# Nanobody substitutions against succinyl-CoA synthetase subunit alpha

The target is succinyl-CoA synthetase subunit alpha from the DPANN group, possibly a single domain of it.

Target sequence: MITSYANYEWFLKEDLSKYAGKWLAIIDKKIIASSDTAEKAILEAKTKFPNKRPFITKVRDKLSIL

Starting nanobody, numbered sequentially along the chain: QVQLQESGGGLVQAGGSLRLSCAASGSVSNILGMDWDRQAPGKQRELVATIFRSGSIYYADSVKGRFTISRDNAKNTVYLQMNSLKPEDTAVYYCNALVAILEDAYEFYWGQGTQVTVSS

Predicted structure:
Amino acid sequence: MITSYANYEWFLKEDLSKYAGKWLAIIDKKIIASSDTAEKAILEAKTKFPNKRPFITKVRDKLSIL
Amino acid sequence: QVQLQESGGGLVQAGGSLRLSCAASGSVSNILGMDWDRQAPGKQRELVATIFRSGSIYYADSVKGRFTISRDNAKNTVYLQMNSLKPEDTAVYYCNALVAILEDAYEFYWGQGTQVTVSS
């Protein structure tokens, strides 16, 4: 499996409740950036680690039901 | 899947202009944004410009006012218009696409790169 699926599986297993509603950029199973928008998280990650391919995802909001 | 095809690189004199193109094909409806990076000999790769599906645009400070990123949605192509070129703009330029791989999960795909050489 491509590295992106490893980061996704890690993301699903972690307790990331403090990031509820935030967009994350993840590299090598580490949160590199956290922001209210995907665009800001992407730009931060690309600026910090231009040679890496970040995985971008949103942490589910605790207020989501159903 | 998404495939990226870069073109437009070459040799140009300082002060000149070039226009790079990056055509995307395949699952293009999944593209959230596209950007250009560059890597000069002996330097780290750096982000040059980004255009998101929303229309938001970012430029690195080193290229603001000289480079313009744009998009043709009908052709699924992103352009980098490079004006007032300087020898320090010499680099391999890479096109990248941010692609949805799952709901709310995105990953970058990189192109092969195109050489831009600016002579004095």

All structures here are predicted, and the binding outcomes are computed from them rather than measured.

## 1. I101N and F108Y

Together, I101N and F108Y are predicted to bind worse than the starting design. In the binder's CDR3, Ile101 originally rests against target Phe55, while Phe108 meets target Ile42, Lys46 and Pro54. The variant has no reliable modelled placement. Both substitutions add polarity at hydrophobic contacts, and either could be responsible.

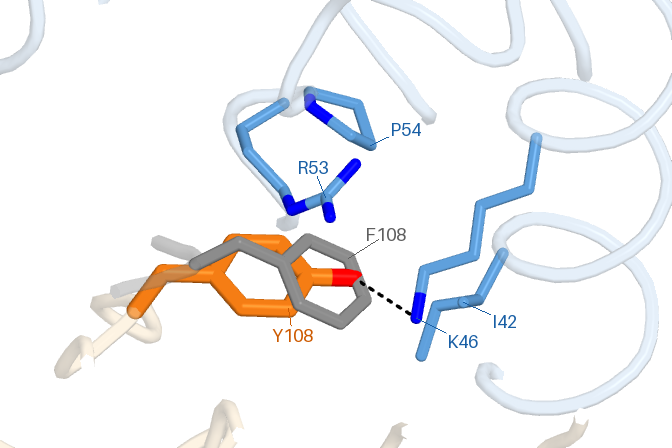
F108Y beside target Ile42, Lys46, Arg53 and Pro54, with the old side chain gray, the new one orange and target residues blue. Dashes in these pictures mark polar contacts in a single prediction; the text follows the consensus of the predictions, so the two can differ.

## 2. L102M and E107L

The CDR3 pair L102M and E107L leaves predicted binding about the same. Methionine keeps leucine's contact with target Tyr8. Leu107 exchanges glutamate's hydrogen bond to target Ser4 for contact with target Phe55, which binder Ile101 stops touching. The gains and losses may cancel, and the starting design remains the incumbent.

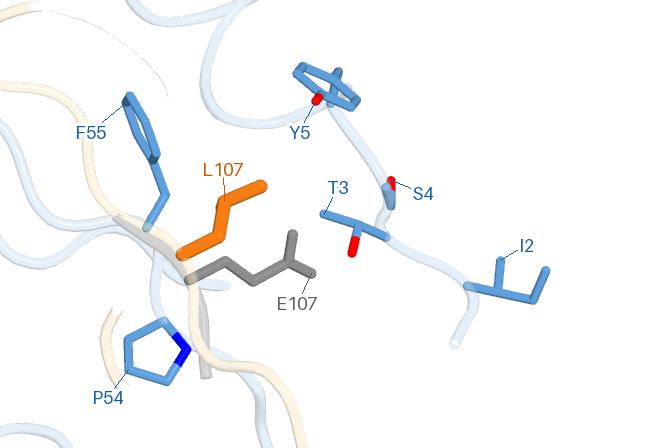
E107L near target Ser4, Tyr5 and Phe55.

## 3. G33A and D104P

Combining G33A and D104P is predicted to stabilize the complex, and this variant becomes the incumbent. Binder position 33, in CDR1, makes no consistent target contact before or after. In CDR3, Pro104 keeps aspartate's contact with target Lys58, but not its contact with Trp23 or its backbone hydrogen bond to Thr57. Binder Leu98 gains target Ile56, while binder Leu102 leaves target Tyr8. Both substitutions restrict backbone motion, so either might help hold a loop in its binding shape.

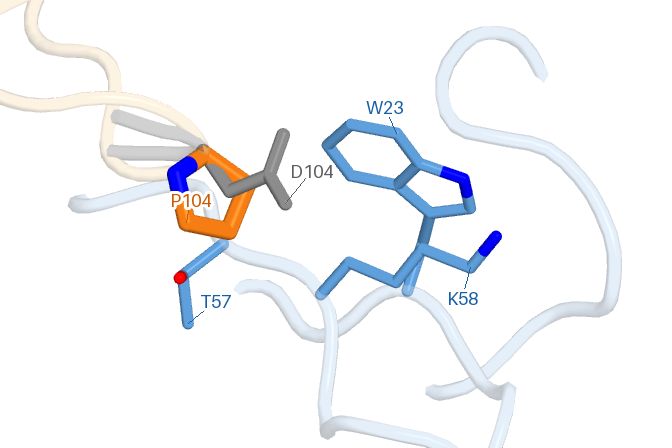
D104P with target Trp23, Thr57 and Lys58.

## 4. F52N and Y58N

With F52N and Y58N, the nanobody is far less likely to bind, by the model. In the incumbent's CDR2, Phe52 lies across Glu39, Ile42 and Leu43 of a target helix, and binder Tyr58 also touches Leu43. The variant cannot be positioned with confidence. Two small polar amides probably make a poor cover for this largely nonpolar patch.

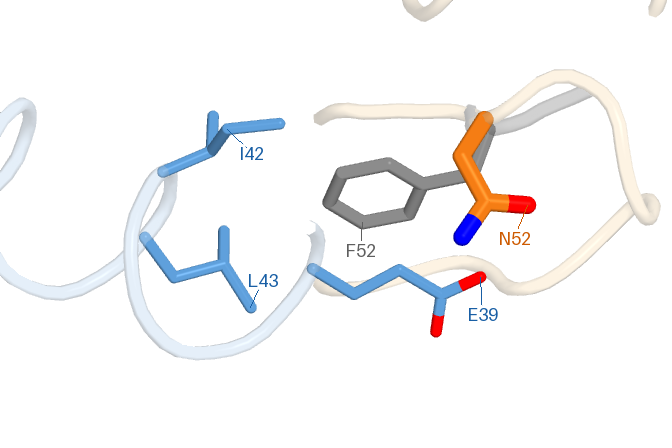
F52N laid onto the earlier design's pose, beside target Glu39, Ile42 and Leu43.

## 5. F108Y

On its own, F108Y is expected to enhance affinity, and it joins the incumbent. The binder's ring stays against target Lys46 and Pro54 but loses Ile42, so the contacts do not explain the gain. A hydroxyl may simply suit the charged surroundings of the lysine. The result casts suspicion on I101N in the first variant, although the background has since changed.

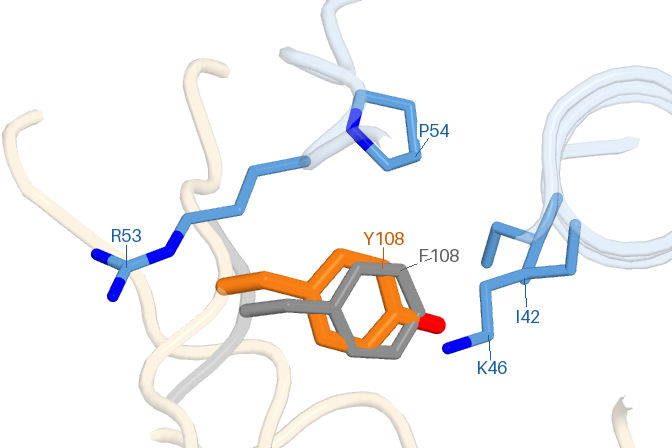
F108Y among target Ile42, Lys46, Arg53 and Pro54.

## 6. P104E

The predicted effect of P104E is negative. In the current incumbent's model, binder Pro104 touches target Trp23 and Lys58. Glutamate retains Lys58 and adds a backbone hydrogen bond to target Thr57 and a salt bridge with Arg60, but gives up Trp23. Binder Trp110 also loses target Lys52. An exposed salt bridge may be worth less than proline's rigidity and nonpolar ring.

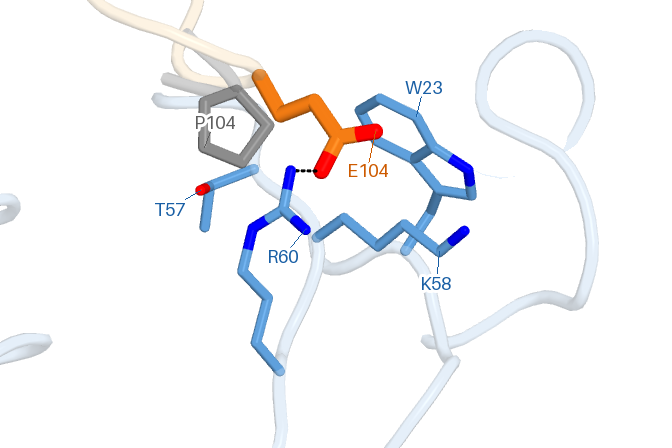
P104E alongside target Trp23, Thr57, Lys58 and Arg60.

## 7. Y108R

Y108R is predicted to destabilize the complex severely. Binder Tyr108 lies against target Lys46 and Pro54, whereas the arginine variant yields no dependable pose. The substitution removes an aromatic ring and brings positive charge near target Lys46 and Arg53, so lost packing and repulsion are both plausible causes.

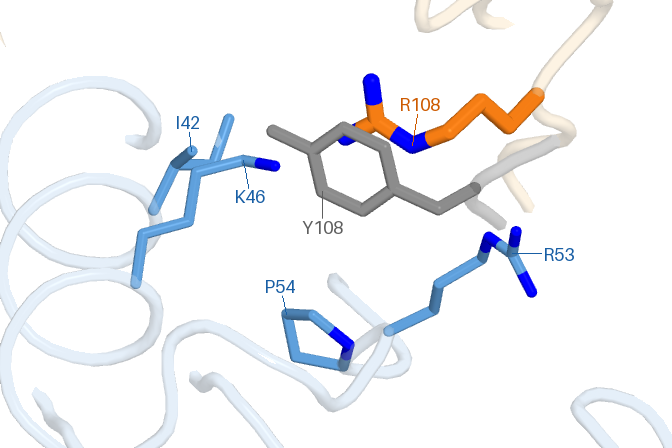
Y108R near target Ile42, Lys46, Arg53 and Pro54.

## 8. F52N

Taken alone, F52N is expected to reduce affinity sharply. The binder loses the ring that spans target Glu39, Ile42 and Leu43, and the model again settles on no clear arrangement. This substitution is therefore damaging without Y58N, which suggests that Phe52 is a hydrophobic anchor.

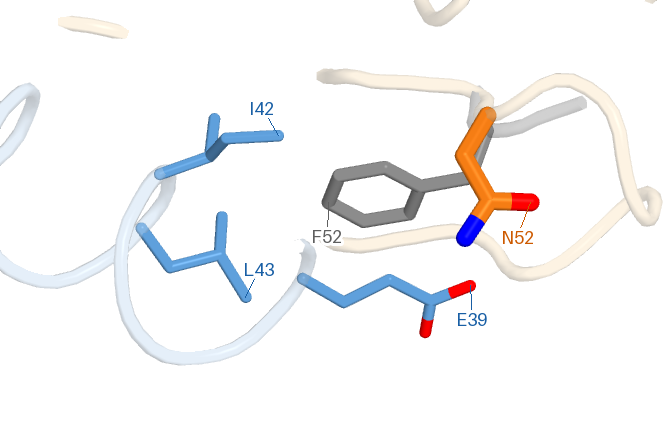
F52N superimposed on the earlier design's pose, with target Glu39, Ile42 and Leu43.

## 9. P104D

Restoring the original aspartate with P104D gives a variant predicted to bind worse. Binder Asp104 makes backbone hydrogen bonds to target Thr57 and Lys58 and still touches Lys58, but lacks proline's contact with Trp23. Binder Tyr106 gains side-chain contact with target Ile56, while binder Gln44, Ala105 and Trp110 lose target Pro50, Tyr8 and Lys52, respectively. Because Ala33 is still present, this comparison shows that proline contributes in its own right, perhaps by shaping CDR3.

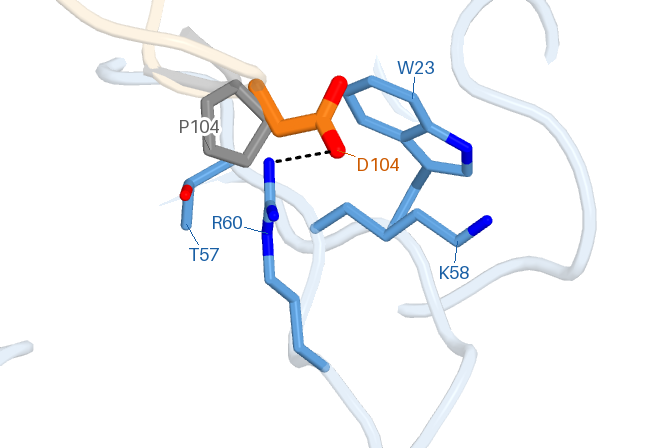
P104D next to target Trp23, Thr57, Lys58 and Arg60.

## 10. A105S and Y106W

The predicted effect of A105S with Y106W is strongly negative. In CDR3, Ala105 touches target Tyr8 and Phe55; serine keeps Phe55 and hydrogen bonds to Thr57, but loses Tyr8. Trp106 preserves tyrosine's contact with target Trp23 and its backbone pairing with Ile56. Binder Trp110 loses target Asn51. Polarity at 105 or bulk at 106 could be at fault, but these modest contact changes hardly account for so large a drop.

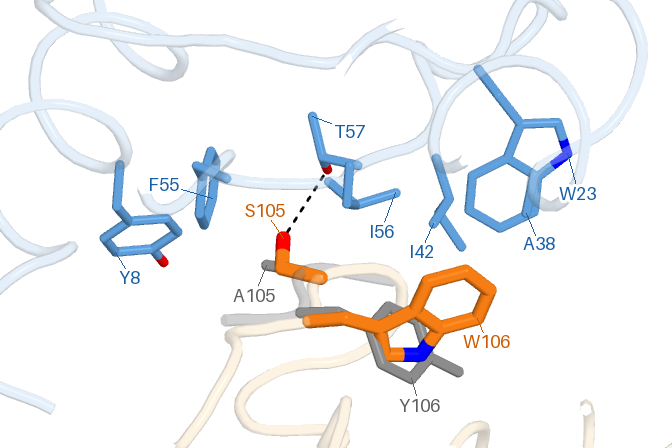
Y106W and A105S with target Tyr8, Trp23, Phe55, Ile56 and Thr57.

## 11. L98Y

L98Y makes the nanobody more likely to bind, by the model, and is carried forward. At the base of CDR3, tyrosine touches target Ile42 and Ile56 just as leucine does, and its larger ring may fill the space between helix and strand more fully. Binder Leu32 gains target Ala38, and binder Ile101 gains target Tyr8. The improvement comes despite several apparent costs: binder Asp35 loses its salt bridge to target Lys46, binder Arg45 approaches that same positive charge, and binder Trp110 leaves target Lys52.

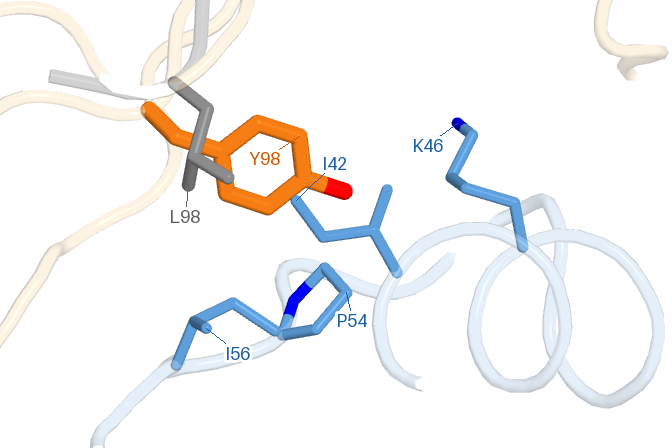
L98Y among target Ile42, Lys46, Pro54 and Ile56.

## 12. F52D

F52D is predicted to bind much worse than the new incumbent. With the binder's ring gone from target Glu39, Ile42 and Leu43, no convincing complex emerges. Aspartate probably shares asparagine's inability to cover the patch, and its charge may also repel Glu39.

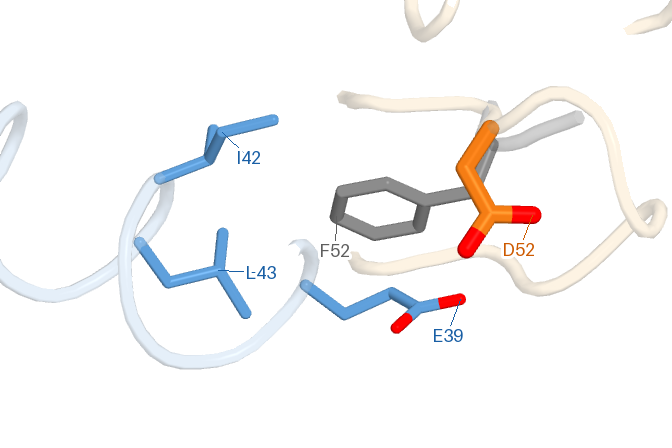
F52D placed on the earlier design's pose, near target Glu39, Ile42 and Leu43.

## 13. Y106L

A large reduction in affinity is expected from Y106L. Binder Leu106 keeps tyrosine's contact with target Trp23 and the backbone bond to Ile56, and adds side-chain contacts with Ile42 and Ile56. However, the nanobody shifts. Its Leu32 loses target Ala38 and Ile42, its Gln44 moves from target Pro50 to Asn51, and its Asp35 regains the salt bridge with target Lys46. Tyrosine's shape may set the seating of the whole binder in a way that extra local contacts cannot replace.

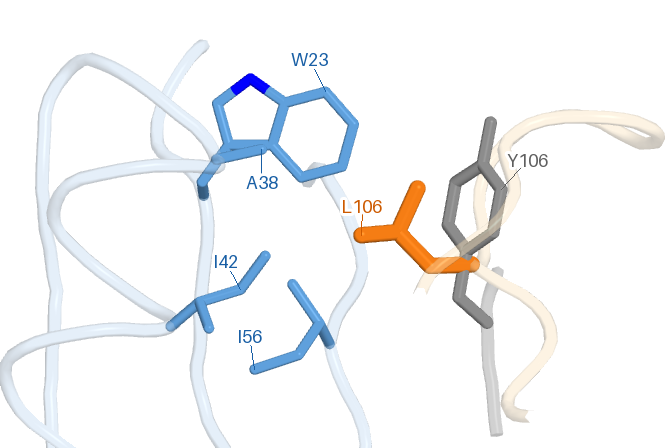
Y106L with target Trp23, Ala38, Ile42 and Ile56.

## 14. P104S

P104S is predicted to destabilize the complex greatly. Binder Ser104 keeps the backbone hydrogen bond that proline now makes to target Thr57 and adds one to Lys58, but loses the packing against Trp23 and Lys58. Binder Leu32 and Gln44 lose target Ala38 and Pro50, while binder Arg45 trades its proximity to target Lys46 for a backbone bond to Asn51. As with glutamate and aspartate, added polar bonds seem not to compensate for the missing ring.

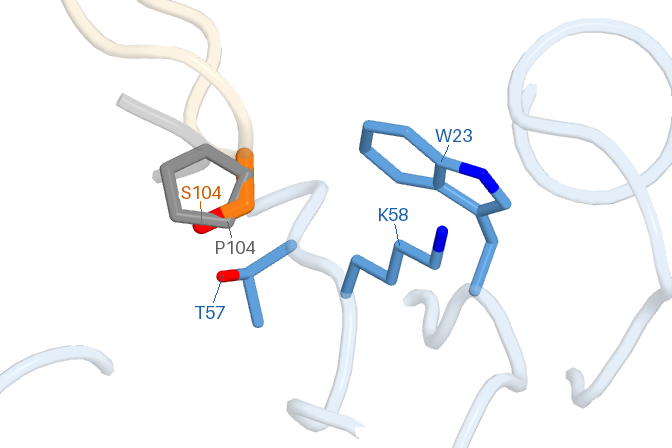
P104S beside target Trp23, Thr57 and Lys58.

## 15. S54T and Y98T

The variant carrying S54T and Y98T is much less likely to bind, by the model. In CDR2, Thr54 keeps serine's hydrogen bond to target Glu39, and binder Ser56 adds another. Binder Thr98 still reaches target Ile42 but no longer Ile56. Binder Leu32 and Ile101 lose target Ala38 and Tyr5, and binder Arg45 moves away from target Lys46. The smaller side chain at 98 is the likelier cause, though the two substitutions are not separated.

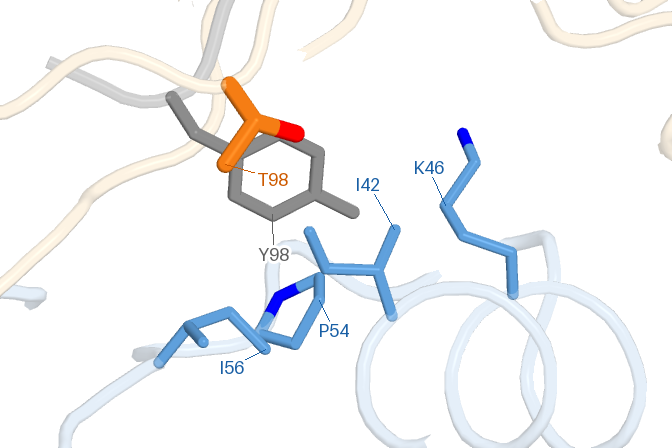
Y98T near target Ile42, Lys46, Pro54 and Ile56.

## 16. F52T

F52T has a strongly negative predicted effect. Replacing the binder's ring over target Glu39, Ile42 and Leu43 again leaves the placement uncertain. Threonine is uncharged and has a methyl group, so the problem common to all three replacements appears to be too little nonpolar surface.

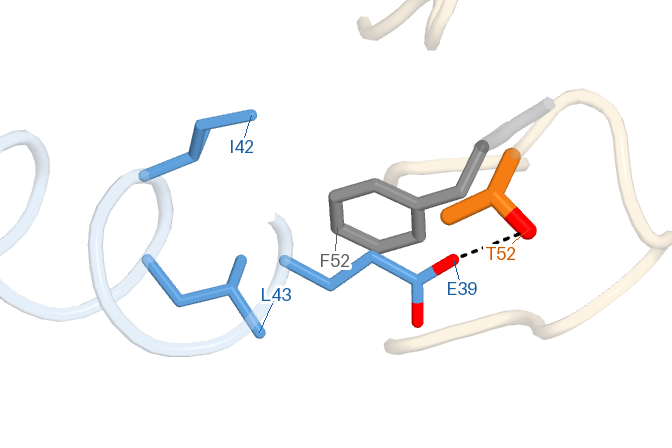
F52T overlaid on the earlier design's pose, with target Glu39, Ile42 and Leu43.

## 17. Y58V and Y106H

Y58V together with Y106H is predicted to bind far worse. In the incumbent, Tyr58 touches target Leu43, while Tyr106 meets target Trp23 and pairs through its backbone with Ile56. The variant has no trustworthy pose. Valine is shorter and histidine smaller and more polar, so either site could suffer.

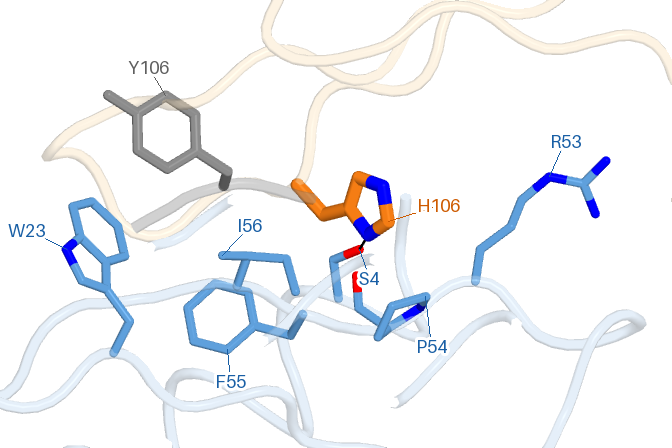
Y106H near target Trp23, Pro54, Phe55 and Ile56.

## What the predictions favor

The best design overall is variant 11, which carries G33A, L98Y, D104P and F108Y. It is predicted to bind far better than the start, with a confidently modelled interface.

Final sequence: QVQLQESGGGLVQAGGSLRLSCAASGSVSNILAMDWDRQAPGKQRELVATIFRSGSIYYADSVKGRFTISRDNAKNTVYLQMNSLKPEDTAVYYCNAYVAILEPAYEYYWGQGTQVTVSS

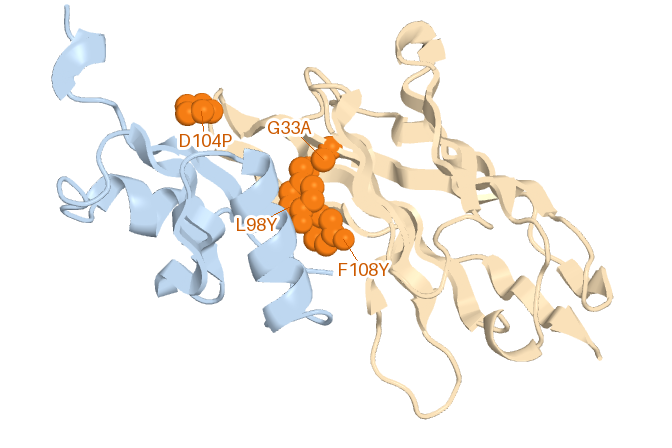
The whole final complex, with the target pale blue, the binder pale orange and side chains that differ from the start as orange spheres.

On the target helix, the predictions favor aromatic cover. Binder Phe52 lies over target Glu39, Ile42 and Leu43, and every small polar replacement is strongly disfavored. Binder Tyr58 and Ser54 flank it, although neither is tested alone. Binder Tyr98 bridges target Ile42 and Ile56 and is preferred to leucine.

Along the target strand, the model prefers proline at binder position 104 and tyrosine at 106, both against target Trp23, with Tyr106 pairing its backbone with target Ile56. Nonpolar Ile101 and Ala105 of the binder cover target Tyr5, Tyr8 and Phe55 between them, though the evidence for keeping them comes only from paired substitutions. The contribution of binder Ala33 remains unresolved.

At target Lys46, the predictions favor tyrosine at binder position 108, which hydrogen bonds to the lysine in the final model, alongside a salt bridge from binder Asp37. They argue against positive charge at 108, small polar residues at 52, leucine at 106, and trading the proline at 104 for extra hydrogen bonds or a salt bridge.